The target is a cysteine methyltransferase from an Acidobacteriota bacterium.

Target sequence: MLLVDELPSPIGPLTLTVRDGRVCLLHFGPRDSYVDRALARWYPGVTAAAGTAPHVREMLDSYFDGNIAALDRIDVEFNGTPFQRRVWDALRSIEAGATTSYAALAHVVGAPRAVRAVGAANGANPVAVIVPCHRVIGSNGSLTGYGGGMDRKKWLLAHEARHSGLFHSVPGSRSSVLDPGSRF

Starting binder sequence: MKKELRKKFKKFLKKLKKKAEEAKDEGFSPGEYIQLMELLDEMMDYASDDKGDMSKEDIEDLKLYFEAIENYFDPEDREEMKKFLKEFEKSQ

Folding the sequences together gives this model.
Amino acid sequence: MLLVDELPSPIGPLTLTVRDGRVCLLHFGPRDSYVDRALARWYPGVTAAAGTAPHVREMLDSYFDGNIAALDRIDVEFNGTPFQRRVWDALRSIEAGATTSYAALAHVVGAPRAVRAVGAANGANPVAVIVPCHRVIGSNGSLTGYGGGMDRKKWLLAHEARHSGLFHSVPGSRSSVLDPGSRF
Amino acid sequence: MKKELRKKFKKFLKKLKKKAEEAKDEGFSPGEYIQLMELLDEMMDYASDDKGDMSKEDIEDLKLYFEAIENYFDPEDREEMKKFLKEFEKSQ
């Protein structure tokens, strides 16, 4: 049985789905038809009931408060293809405050010729924020598409850059404006 | 026969695109939808009449492309895709 938990955040309401303490879905918005269709796709025939996931809420609240590493403490469960799971697992290795390209991600997952397939798997990520598909950007630094919209992608990247610690040790010896796309 | 196989594959992929389009506002985020449609278009390019038979590498690409998106489609469509992939392997 899946537990569906709706909660507020600085980037709007979120809907979580949790099974046995593991997050299965994180959606930008309330529980709507997208959530129900996504759950039917990933968990056919499994009942989803309203409830509260206090541990996951605590870690997400901590993340939004500036503890950007808190996401690493949230357990996830994937119900995707072996290829999708390889991509989603690789996403969790991208540190908060860092970004990568689709081409680099394709190399990491052992499919360097299949960049578009990696892009599609990235877009199919069921657990937004926690599995950080927002950290993948175009090779030229463009943000490209994002399931939660470009405003949320920009917010998440800026939030993580601000709290990554790049500015805490020597102000002025590093760029005072850290744009995720301008670093490379 | 190979011409007819490519024609059937294109028709099948167009069916998948139409299903995705009908579910656009309810079944996908905007980024999800764009990635899916771009990948299906890429798969249709592999069936182009002017490309000849698929190479082993082309078939491997199609397998990965399908693995990236198959959870969006019902079991009957997944089985039909697997059948096409098997038929393309036979033509090697």
């Amino acid at each position: 049985m899946l537990l569906v938990d709706e909660l507020p955040s600085p980037i709007g309401p979120l809907t979580l789905t949790v099974r046995d303490g593991r997050v299965c879905l994180l959606h930008f918005g309330p529980r709507d038809s997208y959530v129900d269709r996504a759950l039917a796709r990933w968990y056919p025939g499994v009942t989803a009931a309203a409830g509260t996931a206090p541990h996951v809420r605590e870690m997400l609240d901590s993340y939004f408060d500036g503890n950007i590493a808190a996401l690493d403490r949230i357990d996830v469960e994937f119900n995707g293809t072996p290829f999708q799971r390889r991509v989603w697992d690789a996403l969790r290795s991208i540190e908060a405050g860092a970004t990568t390209s689709y081409a680099a991600l394709a190399h990491v997952v052992g499919a360097p010729r299949a960049v578009r397939a990696v892009g599609a798997a990235n877009g199919a990520n069921p657990v937004a924020v926690i599995v950080p598909c927002h950290r993948v950007i175009g090779s030229n630094g463009s943000l490209t598409g994002y399931g939660g919209g470009m405003d949320r992608k920009k917010w998440l990247l800026a939030h993580e850059a601000r709290h990554s610690g790049l500015f805490h040790s020597v102000p002025g010896s590093r760029s005072s404006v850290l744009d995720p796309g301008s670093r490379f | 026969m190979k011409k007819e196989l490519r024609k059937k594959f294109k028709k099948f992929l167009k069916k998948l695109k139409k299903k995705a389009e009908e579910a656009k506002d309810e079944g996908f985020s905007p980024g999800e939808y764009i990635q899916l449609m771009e990948l299906l278009d890429e798969m249709m390019d592999y069936a182009s009449d002017d490309k000849g038979d698929m190479s082993k590498e082309d078939i491997e690409d199609l397998k990965l492309y399908f693995e990236a998106i198959e959870n969006y489609f019902d079991p009957e469509d997944r089985e039909e895709m697997k059948k096409f992939l098997k038929e393309f392997e036979k033509s090697q």

All structures and binding outcomes here are computed predictions; none has been measured.

The first design applies G27D/L64D to the starting binder, our initial reference. G27, in a binder loop, makes a backbone hydrogen bond to target R41, while L64, in helix 3, rests against target F83 and A114. The binding prediction is a large loss. No reliable placement emerges for the binder. A charged aspartate probably suits leucine's greasy surroundings poorly, though the loop replacement may also contribute.

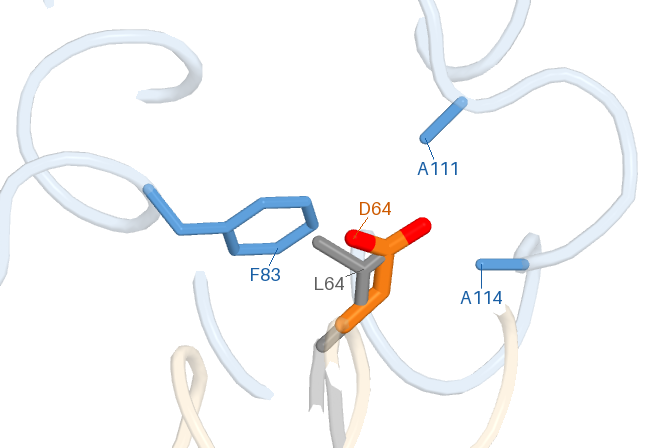
Binder L64D beside target F83, A111 and A114, with the old side chain gray, the new one orange and target residues blue. The close-ups each come from a single predicted structure, whose polar contacts are dashed; only those that persist from model to model count as bonds in the text.

D61V replaces a helix 3 aspartate that forms a salt bridge with target R113. The replacement is predicted to hurt binding. Valine still touches R113 but cannot pair with its charge, which likely explains the loss. Binder E67, N71 and Y72 also give up contacts farther along the helix.

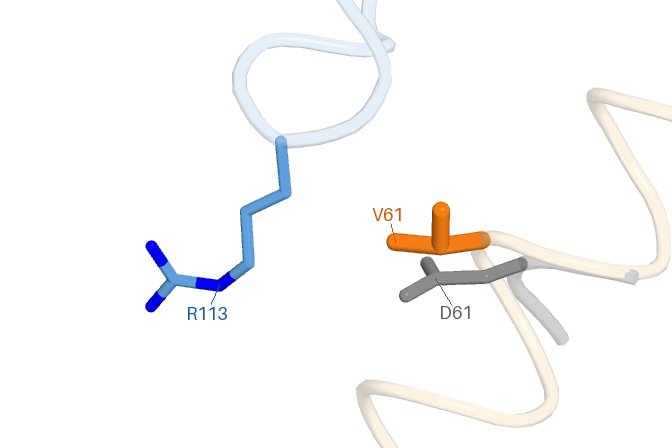
Binder D61V beside target R113.

Q35M/E42N changes helix 2, where Q35 lies against target G119 and A120, and E42 forms a salt bridge with target R116. The computed verdict is detrimental. Methionine extends its reach to target G123, while asparagine touches R116 without the charge pairing. The missing salt bridge is a plausible cause, but the two replacements are not separated.

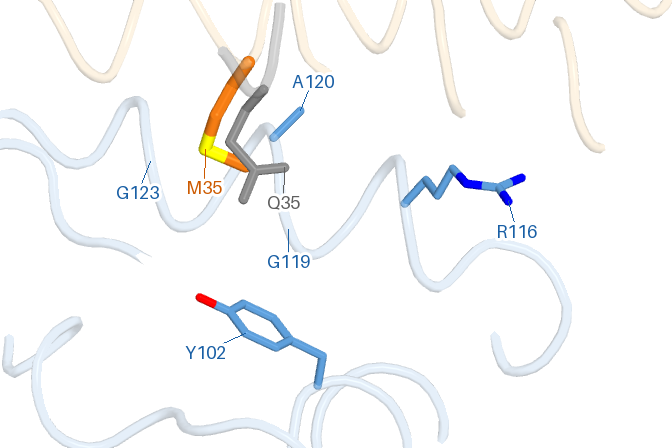
Binder Q35M near target G119, A120 and G123.

In E26D/L64A, the binder gives up a loop glutamate that grazes target S33, Y34 and R37, and the leucine beside target F83 and A114. Predicted affinity falls sharply. The binder's position becomes uncertain. Alanine adds no charge, so if position 64 is responsible, simply removing leucine's nonpolar bulk is costly.

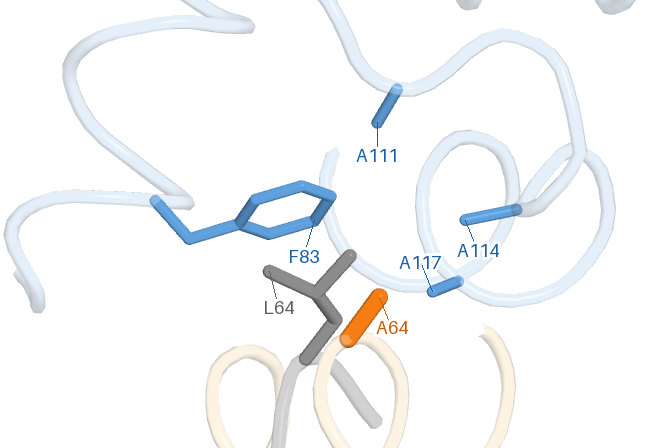
Binder L64A near target F83, A111, A114 and A117.

E32D/E67D shortens two binder glutamates. E32, in helix 2, hydrogen-bonds to target Y34. E67, in helix 3, lies against target F83 and hydrogen-bonds to its backbone, while its own backbone bonds to target T81. The prediction is a large loss. The model finds no convincing arrangement for the complex. Both charges are preserved, which suggests that reach matters at one or both positions.

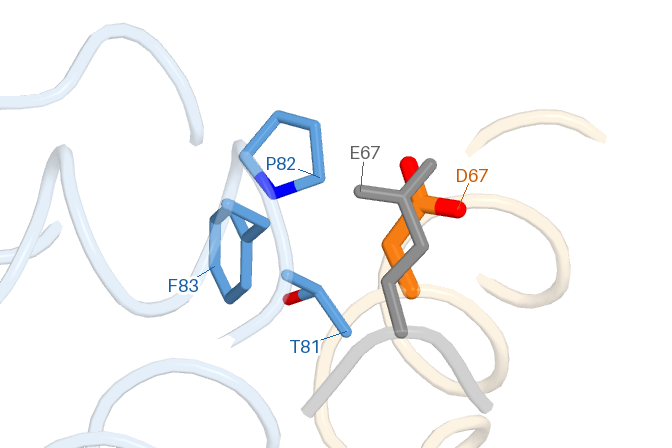
Binder E67D beside target T81, P82 and F83.

L39F/E67K enlarges the helix 2 leucine that touches target R116, A117 and A120, and reverses the charge of the glutamate at target T81 and F83. Modelled binding suffers. The binder shifts, neither new residue keeps a consistent contact, and binder L64 leaves F83. Phenylalanine may crowd the target helix, and lysine cannot accept a backbone hydrogen bond as glutamate does. Either could displace the binder.

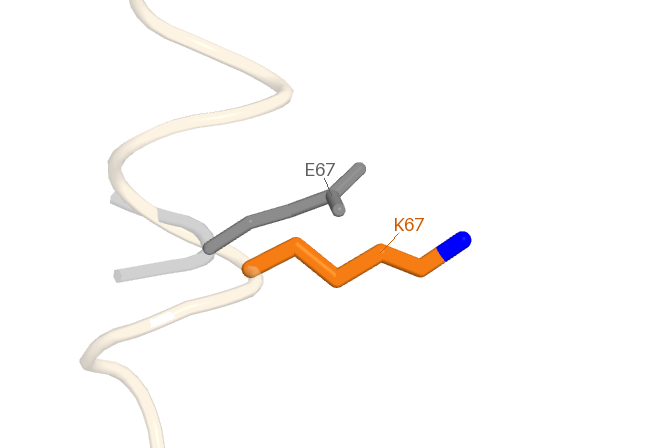
Binder E67K, with the old binder overlaid on the new pose and no target residue near enough to draw.

G27I/A68S replaces the loop glycine bonded to target R41 and a helix 3 alanine that nestles against target F83 and A117, its backbone bonded to target Q84. The design is predicted to be detrimental. Serine keeps alanine's contacts, but isoleucine loses the R41 bond and only brushes the target. The loop may need glycine's backbone freedom, or serine's hydroxyl may sit poorly in a nonpolar spot.

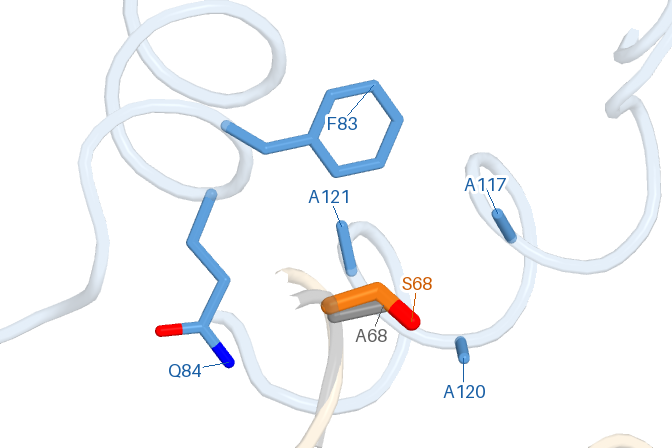
Binder A68S near target F83, Q84 and A117.

A68M puts a long side chain in place of that same alanine, next to target F83 and A117. Expected affinity goes down. The binder has no dependable placement, so new contacts cannot be read. The likely reason is space: methionine is nonpolar too, but probably too large where the proteins approach so closely.

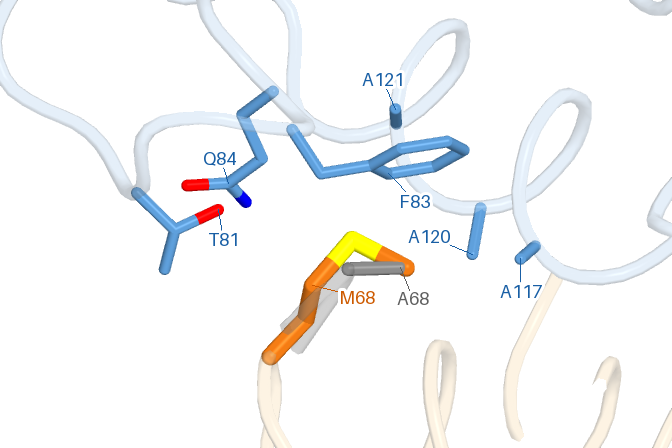
Binder A68M among target F83, Q84, A117, A120 and A121.

G31Q/M54V replaces a helix 2 glycine that skims target Y146 and G147, and a loop methionine with no lasting target contact. The binding prediction is a gain, and this design becomes the reference. Q31 now lies against target G145 and Y146, while V54 stays out of the interface. Glutamine plausibly fills an empty space and favors a helix more than glycine does, although an indirect effect of V54 cannot be excluded.

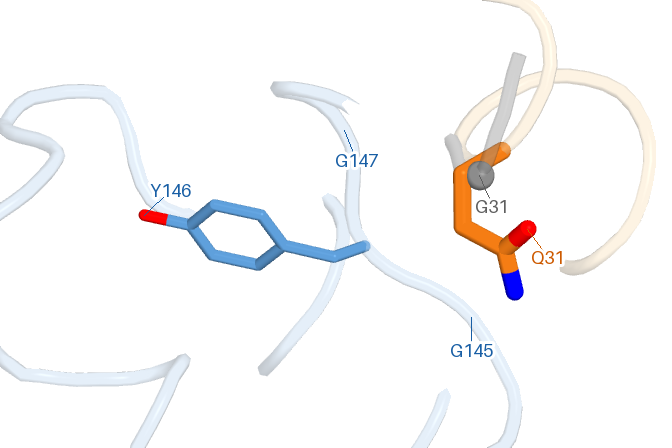
Binder G31Q beside target G145, Y146 and G147.

Next comes L64D alone, replacing a leucine that in this reference touches target F83, A111 and A114. It is predicted to hurt binding badly. Aspartate remains against F83 and A114, while binder N71 and Y72 lose target W42 and R41, respectively. This isolates position 64 and shows that touching is not enough: a charged group probably pays to shed water here and gains little in return.

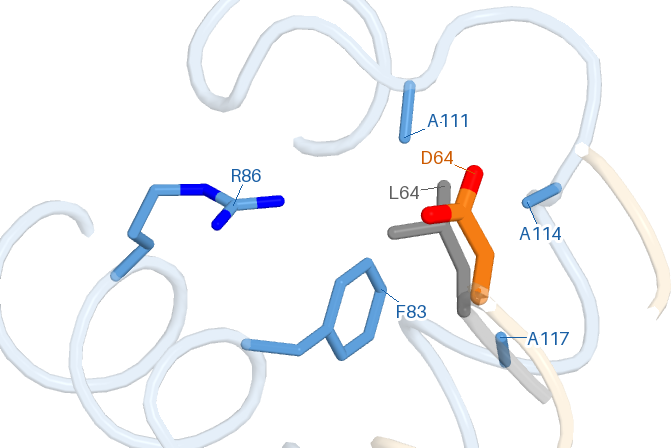
Binder L64D near target F83, R86, A111 and A114.

D61Y/Y65F changes the aspartate paired with target R113 and the helix 3 tyrosine lying over target A114 and A117. The computed verdict is strongly detrimental. No trustworthy pose results. Like valine earlier, tyrosine at 61 cannot form the salt bridge. Its bulk, or the missing hydroxyl at 65, might add to the damage.

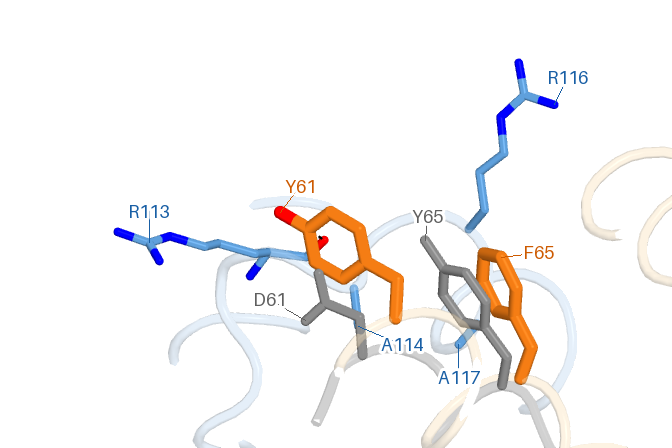
Binder D61Y and Y65F near target R113, A114, R116 and A117.

E32Q/L39V returns to helix 2. In the reference, E32 hydrogen-bonds to target Y34 and forms a salt bridge with target R41, while L39 touches target R116. Predicted affinity rises, and both replacements are carried forward. Q32 trades the old interactions for a hydrogen bond to the backbone of target G123, V39 makes only light contact, and binder Q35 gains a bond to the backbone of target G119. Glutamine keeps glutamate's length but can donate to a carbonyl, and the smaller valine may let the helix settle closer. Either could account for the gain.

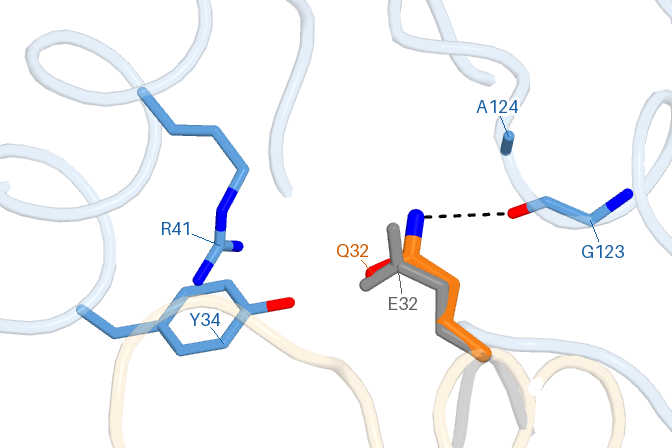
Binder E32Q near target Y34, R41, G123 and A124.

F28M/E67R replaces a loop phenylalanine that grazes target Y34 and the glutamate held at target T81 and F83. The prediction is a large loss. M28 makes no persistent contact. R67 keeps the bond to T81 and still touches F83, but loses the bond to the F83 backbone; binder E38 also loses a salt bridge with target R116. With the earlier aspartate and lysine designs, this suggests that 67 needs an acceptor of glutamate's length, though each came with another replacement.

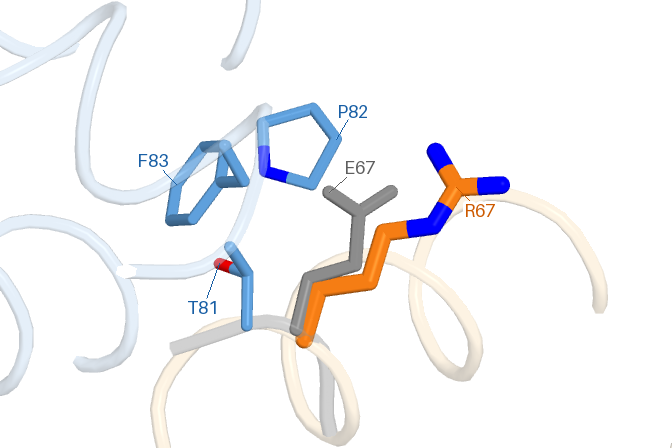
Binder E67R beside target T81, P82 and F83.

N71H replaces a helix 3 asparagine that hydrogen-bonds to target Q84. It is predicted to help binding, and the design becomes the reference. Histidine keeps that bond and adds contact with target W42. Elsewhere, binder E26 gains a salt bridge with target R37, and Q32 a hydrogen bond to target Y34. A polar ring probably suits this spot because it can serve both a glutamine and an aromatic neighbor.

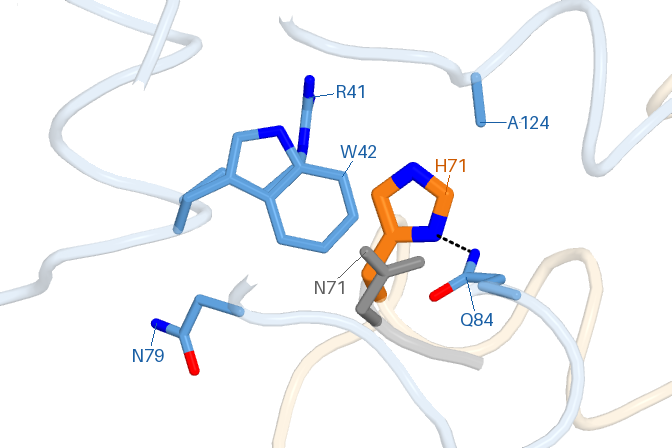
Binder N71H near target R41, W42 and Q84.

Q35L replaces the helix 2 glutamine that bonds to the backbone of target G119 and touches A120. The computed effect is inconsequential, so the reference keeps Q35. Leucine lies against both residues without the hydrogen bond, while binder E57 gains a backbone bond to target R113 and E26 loses its salt bridge. Nonpolar contact over these small target residues may roughly offset the lost bond.

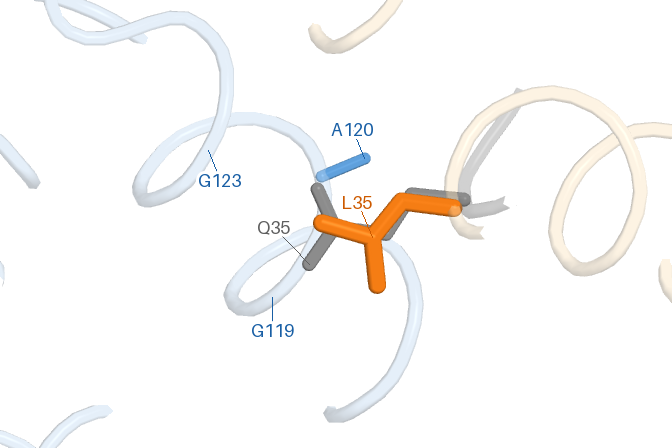
Binder Q35L beside target G119, A120 and G123.

G27E/L64D replaces the glycine bonded to target R41 and the leucine now touching target F83 and A111. Expected affinity drops steeply. E27 has no stable contact, and binder E26 and Q32 lose their polar interactions with the target. D64 does form a salt bridge with target R86, but this apparently cannot make up for the combined losses, including leucine's nonpolar fit.

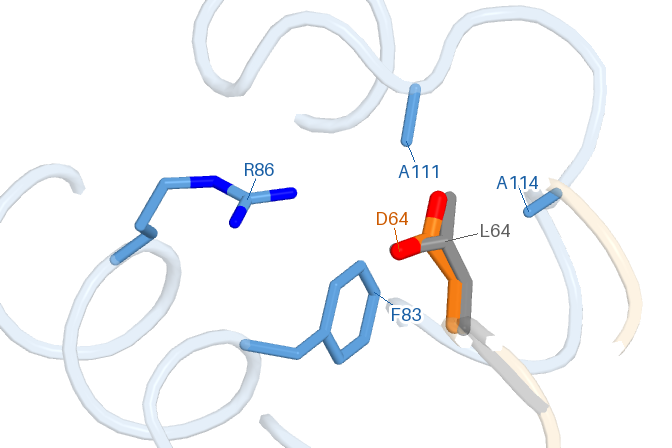
Binder L64D near target F83, R86, A111 and A114.

E26I/H71N removes the loop glutamate paired with target R37 and the histidine that meets target W42 and Q84. The binding prediction is a loss. I26 makes a backbone hydrogen bond to R37 in place of the salt bridge, and N71 keeps Q84 but not W42. Binder G27 and Y72 both lose target R41. This fits the earlier benefit of histidine, though E26I may share the blame.

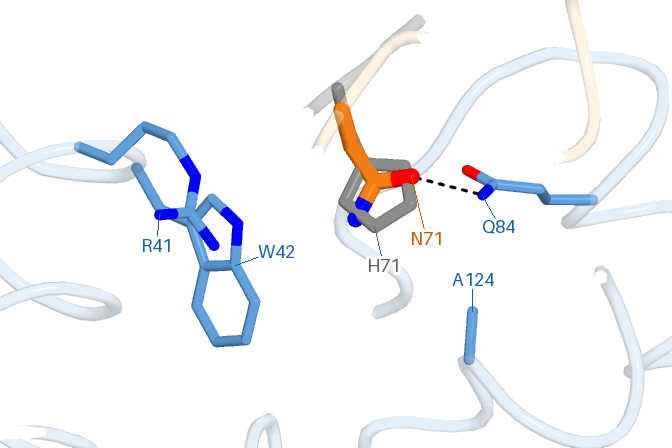
Binder H71N near target R41, W42 and Q84.

The best design overall is therefore the reference carrying G31Q/E32Q/L39V/M54V/N71H. Its interface is confidently modelled, and it is predicted to bind far better than the starting binder.

Final binder sequence: MKKELRKKFKKFLKKLKKKAEEAKDEGFSPQQYIQLMEVLDEMMDYASDDKGDVSKEDIEDLKLYFEAIEHYFDPEDREEMKKFLKEFEKSQ

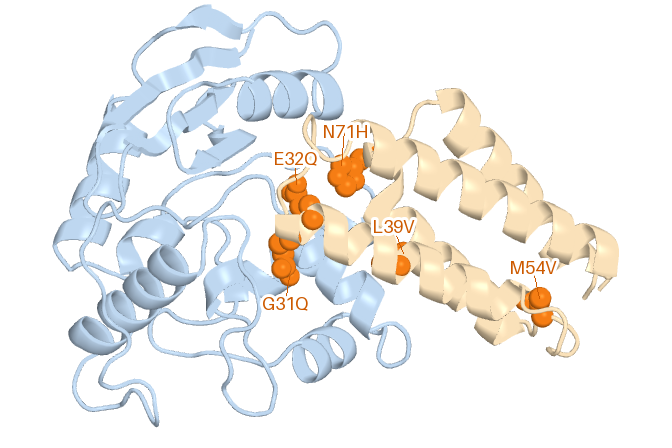
The final complex, with the target pale blue, the binder pale orange and side chains that differ from the start shown as orange spheres.

For this target, the predictions favor a binder whose helix 3 fits closely around target F83, with nonpolar leucine at 64 and a small alanine at 68. They favor aspartate at 61 to pair with target R113, and histidine at 71 to meet target W42 and Q84. Single replacements support each of these choices.

Paired replacements give less certain support to E67 at the target F83 backbone, Y65 over target A114 and A117, E42 opposite target R116, and E26 and G27 beside target R37 and R41. Along helix 2, the favored combination has glutamines at 31 and 32, reaching target G145 and the G123 backbone, with a compact valine at 39. Position 35 accepts glutamine or leucine about equally.

The predictions argue against charge or lost bulk at 64, a large side chain at 68, a shortened or positive side chain at 67, and removing the acids that face target R113 and R116.